Substitutions in a minibinder against a phage RyR domain protein

The target was the RyR domain containing protein from Olleya phage Harreka_1.

Target sequence: MEKLEQIAKTCHAVHRAYCLQAGIKTQPEWDEVKTEHKLTVFSTIEKILSGEIKTQAQSHKNFVSFKKSNGWEYGVNYSVDLKTNPRLVENFEHLHLEDRIKESVFLECVKSFIN

Starting binder: SDEEIEEEYEKFLKELRKILKLFVKATMKENESGDEGNEDGKEEIREVIDELNELFAKGIKKLKKAREKADDDEDDS

Predicted starting complex, target first:
Amino acid sequence: MEKLEQIAKTCHAVHRAYCLQAGIKTQPEWDEVKTEHKLTVFSTIEKILSGEIKTQAQSHKNFVSFKKSNGWEYGVNYSVDLKTNPRLVENFEHLHLEDRIKESVFLECVKSFIN
Amino acid sequence: SDEEIEEEYEKFLKELRKILKLFVKATMKENESGDEGNEDGKEEIREVIDELNELFAKGIKKLKKAREKADDDEDDS
Repeated sequence: MEKLEQIAKTCHAVHRAYCLQAGIKTQPEWDEVKTEHKLTVFSTIEKILSGEIKTQAQSHKNFVSFKKSNGWEYGVNYSVDLKTNPRLVENFEHLHLEDRIKESVFLECVKSFIN
Repeated sequence: SDEEIEEEYEKFLKELRKILKLFVKATMKENESGDEGNEDGKEEIREVIDELNELFAKGIKKLKKAREKADDDEDDS
């Protein structure tokens, strides 16, 4: 069944459109996205469809848990070398407004396929 | 104020949901034929993308304004 990829393409396109308008870092078009990133997108979509992720706060907690499980932690500056990311705040409400909208856009798009 | 930010955020989500329903519907139309013969679905997708871009541009602007006003109010102490 190709439904998962259809959802991913659609939601990626919507998410990308937001990032371009907001002037923040934007992923390439779906066909150019790296495979490991696509797998992360599929995993997140599956969690939303199953009901494991229902709210923006749950979506953010999932992102933080995923990054921490890969050795990332909160830091004031983004650094690949130190594996620090300022988005790894505990509460969704502590995210900068642009990042809160970004997570909401993706979540709402996936939820639109649930009916 | 924080209430003002939350109100604008909720308005943004409400409009986003409306447009996303149209987007999903248009996507289903395009996939129905599985072929280039479904130009109506492609045109609907373009129209929805334009609406999304407009929502994003306006919504970001409104939310930034609400945030700036809340920050000014917070410094009043």

All structures and binding changes described here were predicted by computation, not observed in experiments.

Trial 1. R17E made the predicted affinity much lower. Arg17, on the binder's first helix, had packed against the target's Glu108 and formed a salt bridge with it. Glutamate would turn that attraction into repulsion, which probably explains why no reliable complex was modelled. The starting design remained the baseline.

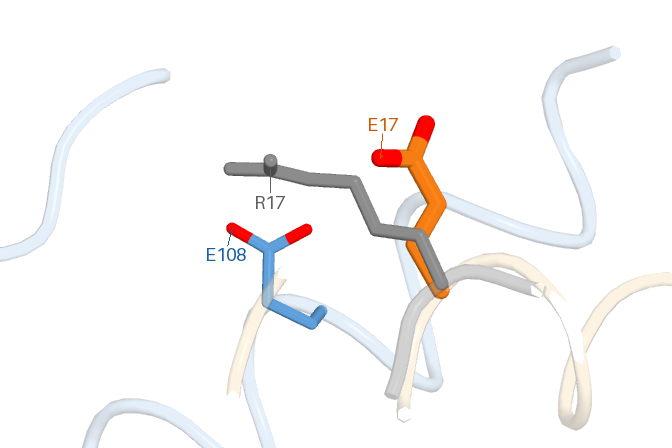
R17E beside target Glu108, with the old side chain gray, the new one orange and target residues blue. Throughout, dashed lines are the polar contacts of just the one model drawn; the text counts only contacts that most of the models share.

Trial 2. V24F+L52M+A57N+R67E was computed to be strongly unfavorable and was dropped. Binder Val24 had rested on target Ser112 and Phe113, and Leu52, on the second helix, on target Val14. Binder Ala57 and Arg67 had only grazed the target. A phenyl ring may have been too bulky at position 24, but without a dependable bound structure the cause stayed uncertain.

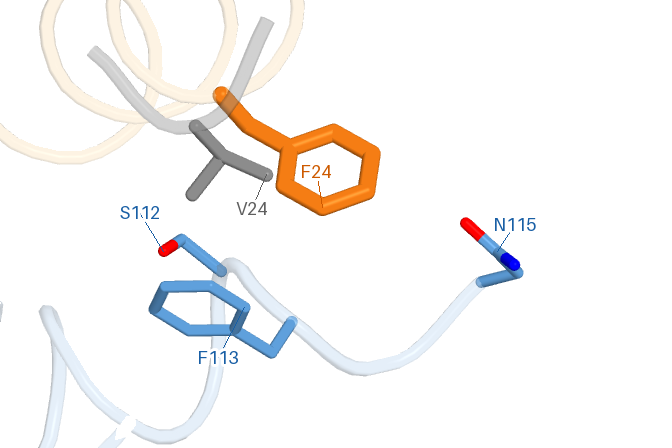
V24F with target Ser112, Phe113 and Asn115.

Trial 3. With Y9F+T27V+D40Q+I49L, predicted affinity was higher, and this became the baseline. Binder Tyr9 had packed on target Ile101 and hydrogen-bonded to Ser104. Phe9 gave up that bond but packed against target Phe92 and Arg100 as well as Ile101. Binder position 27 remained peripheral, positions 40 and 49 made no lasting contact, and the unchanged Met28 gained packing on target Phe113. Broader nonpolar contact plausibly helped, though no substitution was tested alone.

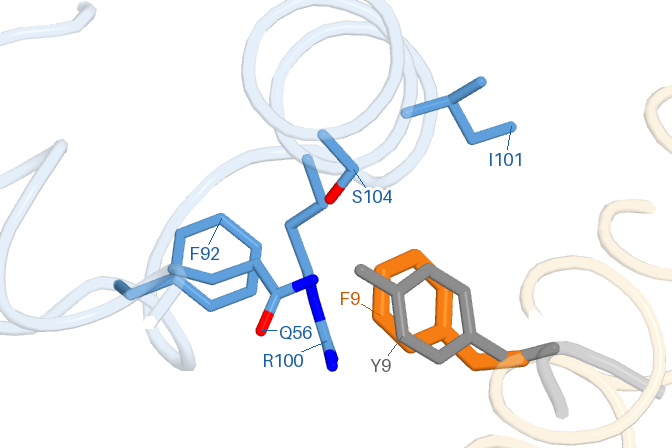
Y9F among target Gln56, Phe92, Arg100, Ile101 and Ser104.

Trial 4. K21Q+A57V+L63P+K64L gave a much lower predicted affinity and was not kept. The binder's Leu63 had packed on target Leu97 and Ile101, and its Lys64 had formed a salt bridge with target Glu98. Both replacements lost these contacts, while positions 21 and 57 behaved as before. The binder shifted, making new contacts elsewhere but losing the one between its Leu20 and target Val14. Proline, which disrupts helices, may have compounded the damage.

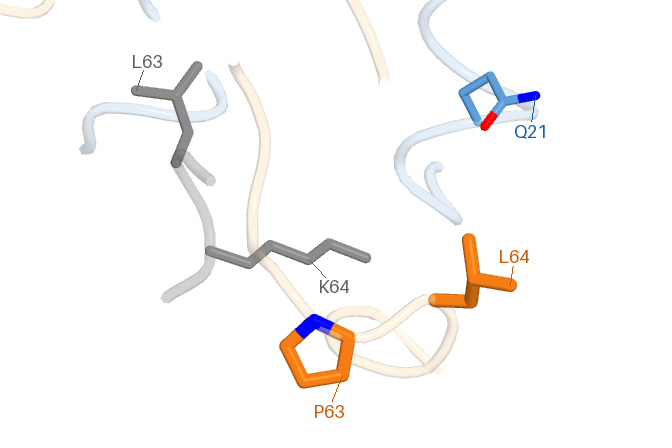
L63P and K64L with target Gln21, the old binder laid onto the new pose.

Trial 5. E4A left the predicted affinity essentially unchanged, and the baseline stood. Neither glutamate nor alanine at this early position in the binder's first helix made steady contact with the target. A salt bridge between binder Arg67 and target Glu98 disappeared at no evident cost, suggesting that it contributed little.

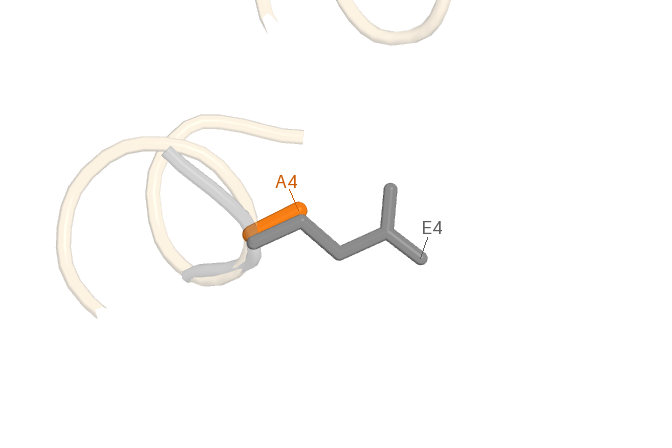
E4A, with no target residue near enough to be drawn.

Trial 6. Predicted affinity was far lower for F9V+F12Y+L13E+F23K, which was discarded. All three aromatic residues had packed on the target: Phe9 around its Phe92, Arg100 and Ile101, Phe12 on its Ile101, and Phe23 on its Thr10 and Val14. Binder Leu13 had been marginal. No trustworthy complex emerged, perhaps because a largely nonpolar face lost bulk while gaining a hydroxyl and charged groups.

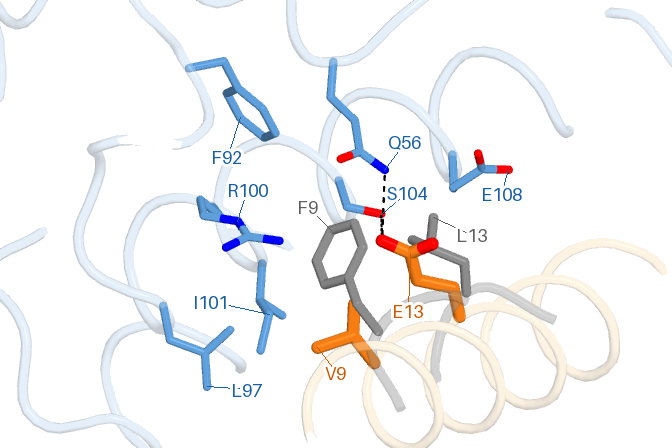
F9V and L13E with target residues including Phe92, Arg100, Ile101 and Ser104.

Trial 7. E4A+M28I+A57G+R67Q was computed to be favorable and became the new baseline. Binder Ile28 packed on target Phe113, as methionine had. Gly57 only brushed target Gln21, against which alanine had packed, and Gln67 gave up the salt bridge to target Glu98 for a glancing contact with Leu97. Ala4 stayed off the interface and had been neutral alone. These contacts did not explain the gain.

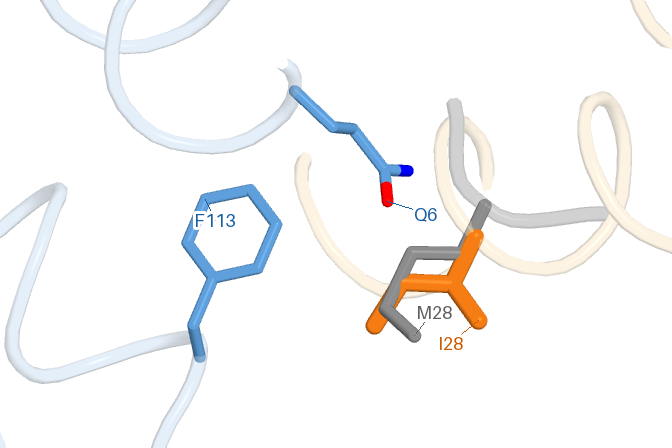
M28I with target Gln6 and Phe113.

Trial 8. For L20I+N53V+F56L+G57S, predicted affinity was sharply lower, so the baseline stayed. Binder Ile20 kept target Val14 and Cys109 but lost Glu108. Binder Leu56 retained target Ala17, Tyr18 and Gln21 but no longer reached Val105. Val53 gained packing on target Gln21, which Ser57 merely skimmed. Binder Leu16 and Val24 also lost contact with target Glu108 and Ser112, respectively. Shape and reach seemed to matter here, beyond hydrophobicity alone.

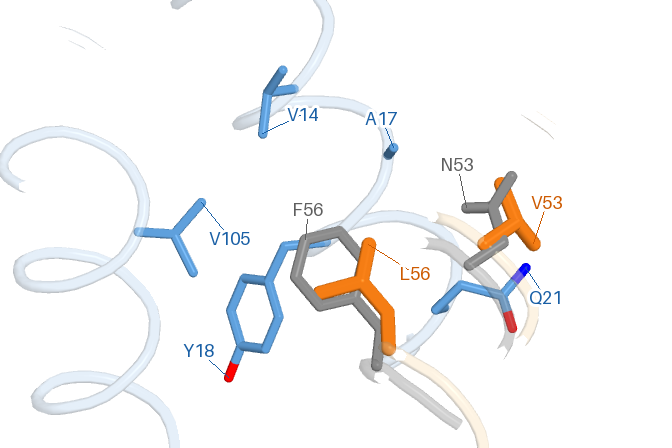
F56L and N53V with target Val14, Ala17, Tyr18, Gln21 and Val105.

Trial 9. I5Y+R17K+K21Q+V27E proved strongly unfavorable in the computation and was set aside. Binder Tyr5 gained packing on target Leu97, and Glu27 a hydrogen bond to target Thr10. However, Lys17 failed to hold target Glu108, and binder Gln21 lost target Ser112. Other packing rearranged: binder Phe9 left target Phe92 and Arg100, and binder Glu6 lost its salt bridge to Arg100. Positive charge alone appeared insufficient at position 17, where arginine offers longer reach and a flat, hydrogen-bonding tip.

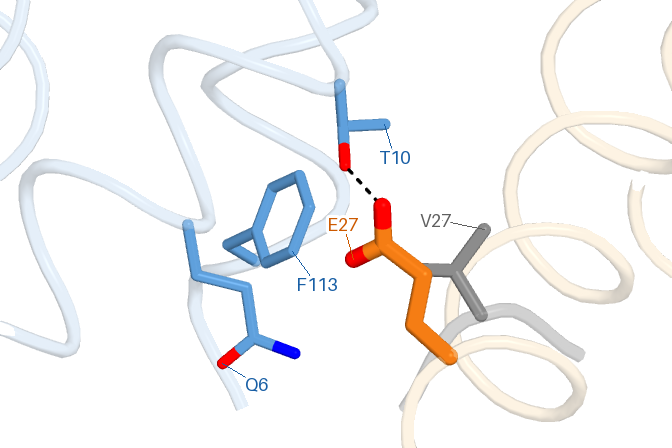
V27E with target Gln6, Thr10 and Phe113.

Trial 10. I28V was computed to be about neutral and was not adopted. Valine, a carbon smaller than isoleucine, still packed on target Phe113. Methionine had done so too, suggesting that this binder position accepted nonpolar side chains of several sizes.

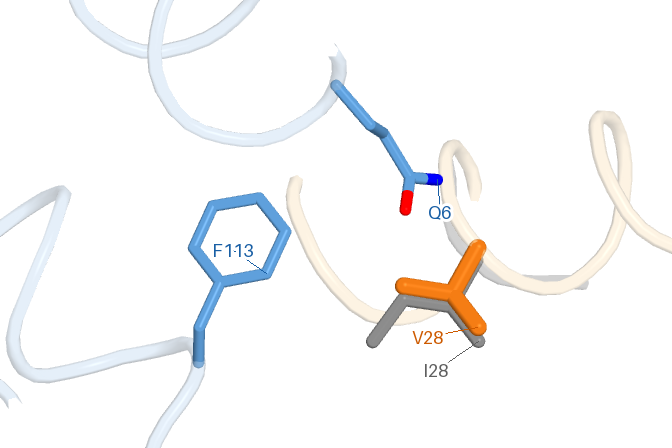
I28V with target Gln6 and Phe113.

Trial 11. I5L+F12I+L20I+L63M had a far lower predicted affinity, leaving the baseline in place. Binder Phe12 and Leu63 had both packed on target Ile101, with Leu63 also covering Leu97, which Ile5 only grazed. Binder Leu20 had lain against target Val14, Glu108 and Cys109. Every replacement was hydrophobic, yet no convincing binding arrangement was found, again suggesting a need for closely matched shapes.

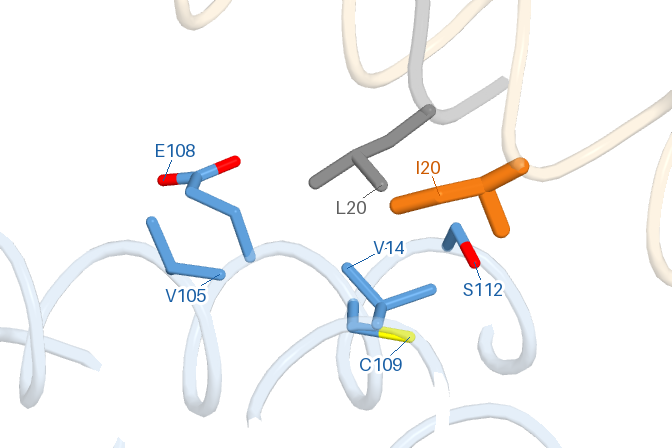
L20I with target Val14, Val105, Glu108, Cys109 and Ser112.

Trial 12. The computed effect of F23Y+G57T+L63D+Q67H was strongly unfavorable, and it was rejected. The binder could not be placed reliably. Aspartate at position 63 would bring a charge against target Leu97 and Ile101, where leucine had packed, and Tyr23 would add a hydroxyl near target Thr10 and Val14. These seemed likelier causes than the changes at binder positions 57 and 67, which had made only light contact.

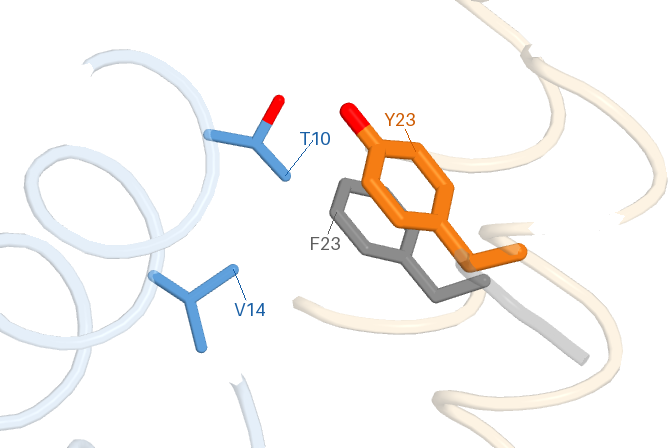
F23Y with target Thr10 and Val14.

Trial 13. Predicted affinity was much lower with F9R+F12W+L20M+K64P, and the baseline was retained. With no credible complex to inspect, several explanations remained open. Binder Arg9 could repel target Arg100, Trp12 could crowd target Ile101, and Met20 might fit less neatly against target Val14 and Cys109. Binder Lys64 had only brushed target Leu97 and Glu98, but proline there could distort the second helix.

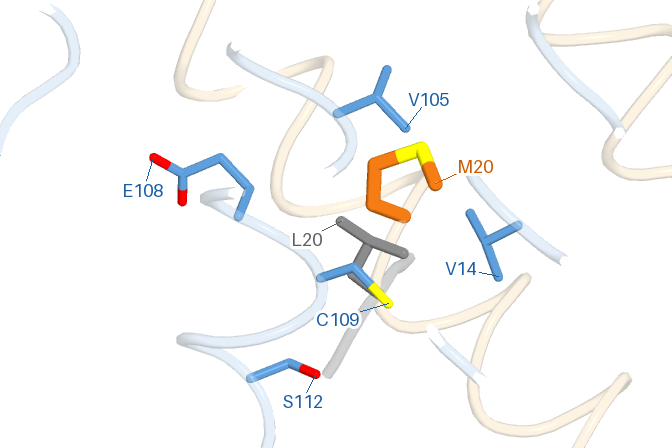
L20M with target Val14, Val105, Glu108, Cys109 and Ser112.

Trial 14. F9Q+R17K+K21M+F23E was also computed to be highly unfavorable and was not carried forward. Polar side chains replaced the binder rings that had packed near target Phe92 and Val14. The substitutions also removed the arginine paired with target Glu108 and the lysine resting on target Ser112. No well-defined complex resulted, plausibly because contacts were disturbed along much of the first helix.

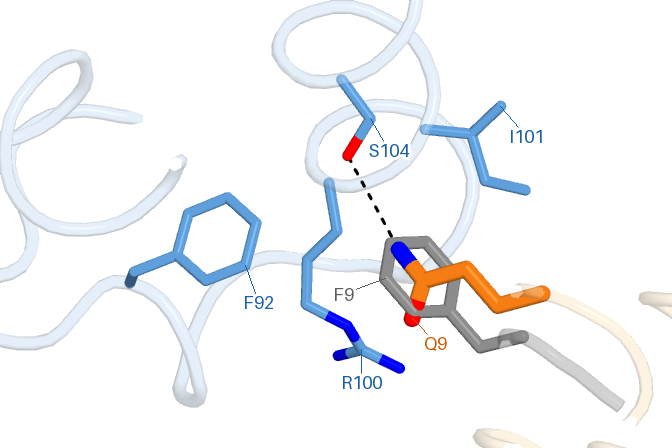
F9Q with target Phe92, Arg100, Ile101 and Ser104.

Trial 15. F9A+L16F+F23V+G57K gave a lower predicted affinity and did not replace the baseline. Binder Ala9 only skimmed target Leu97 and Ile101, Val23 only Thr10, and Lys57 only Gln21. Binder Phe16 added target Val14 to the Val105 and Glu108 that leucine had contacted. Some other binder residues gained packing, while Phe56 lost target Val105. The gains apparently fell short of replacing the rings at positions 9 and 23.

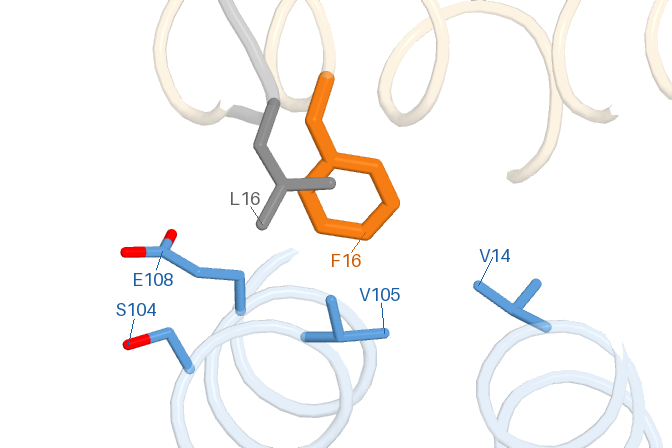
L16F with target Val14, Ser104, Val105 and Glu108.

Trial 16. I5F was computed to be favorable and became the baseline. Binder Ile5 had scarcely reached target Leu97, whereas the larger phenylalanine packed against it, as tyrosine had in trial 9. Binder Lys64 also gained packing on Leu97, although Phe9 lost target Ile101. This substitution was tested alone, and better burial of the nonpolar leucine was a likely reason for the gain.

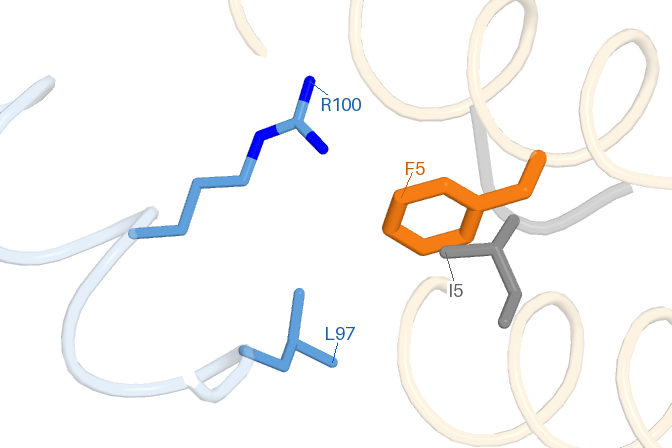
I5F with target Leu97 and Arg100.

The best design overall carried E4A+I5F+Y9F+T27V+M28I+D40Q+I49L+A57G+R67Q. Its interface was modelled with confidence, and its predicted affinity was much higher than that of the starting binder.

Final binder: SDEAFEEEFEKFLKELRKILKLFVKAVIKENESGDEGNEQGKEEIREVLDELNELFGKGIKKLKKAQEKADDDEDDS

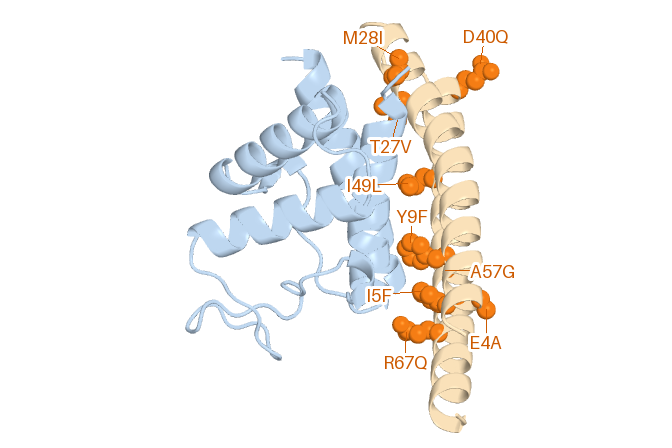
The final complex, with the target pale blue, the binder pale orange and side chains that differ from the start shown as orange spheres.

For this target, the predictions favored a closely fitted nonpolar face spanning both binder helices. On the first, phenylalanines at positions 5, 9, 12 and 23 covered target Leu97, Phe92, Ile101 and Val14, respectively. Leucines at 16 and 20 met target Val105 and Cys109, while Val24 and either isoleucine or valine at 28 met target Phe113. On the second helix, Leu52 rested on target Val14, Phe56 and Ile60 packed around target Tyr18 and Gln21, and Leu63 covered target Leu97 and Ile101.

Among charged residues, the clearest predicted preference was for binder Arg17 opposite target Glu108. Binder Glu6 and Lys64 also paired with target Arg100 and Glu98 in the final model, whereas the salt bridge from position 67 appeared dispensable.

The predictions argued against reversing the charge at position 17 and, less firmly because these changes came in groups, against lysine there, proline in the second helix, polar or charged groups in the nonpolar face, and smaller or differently branched side chains at its closely packed positions.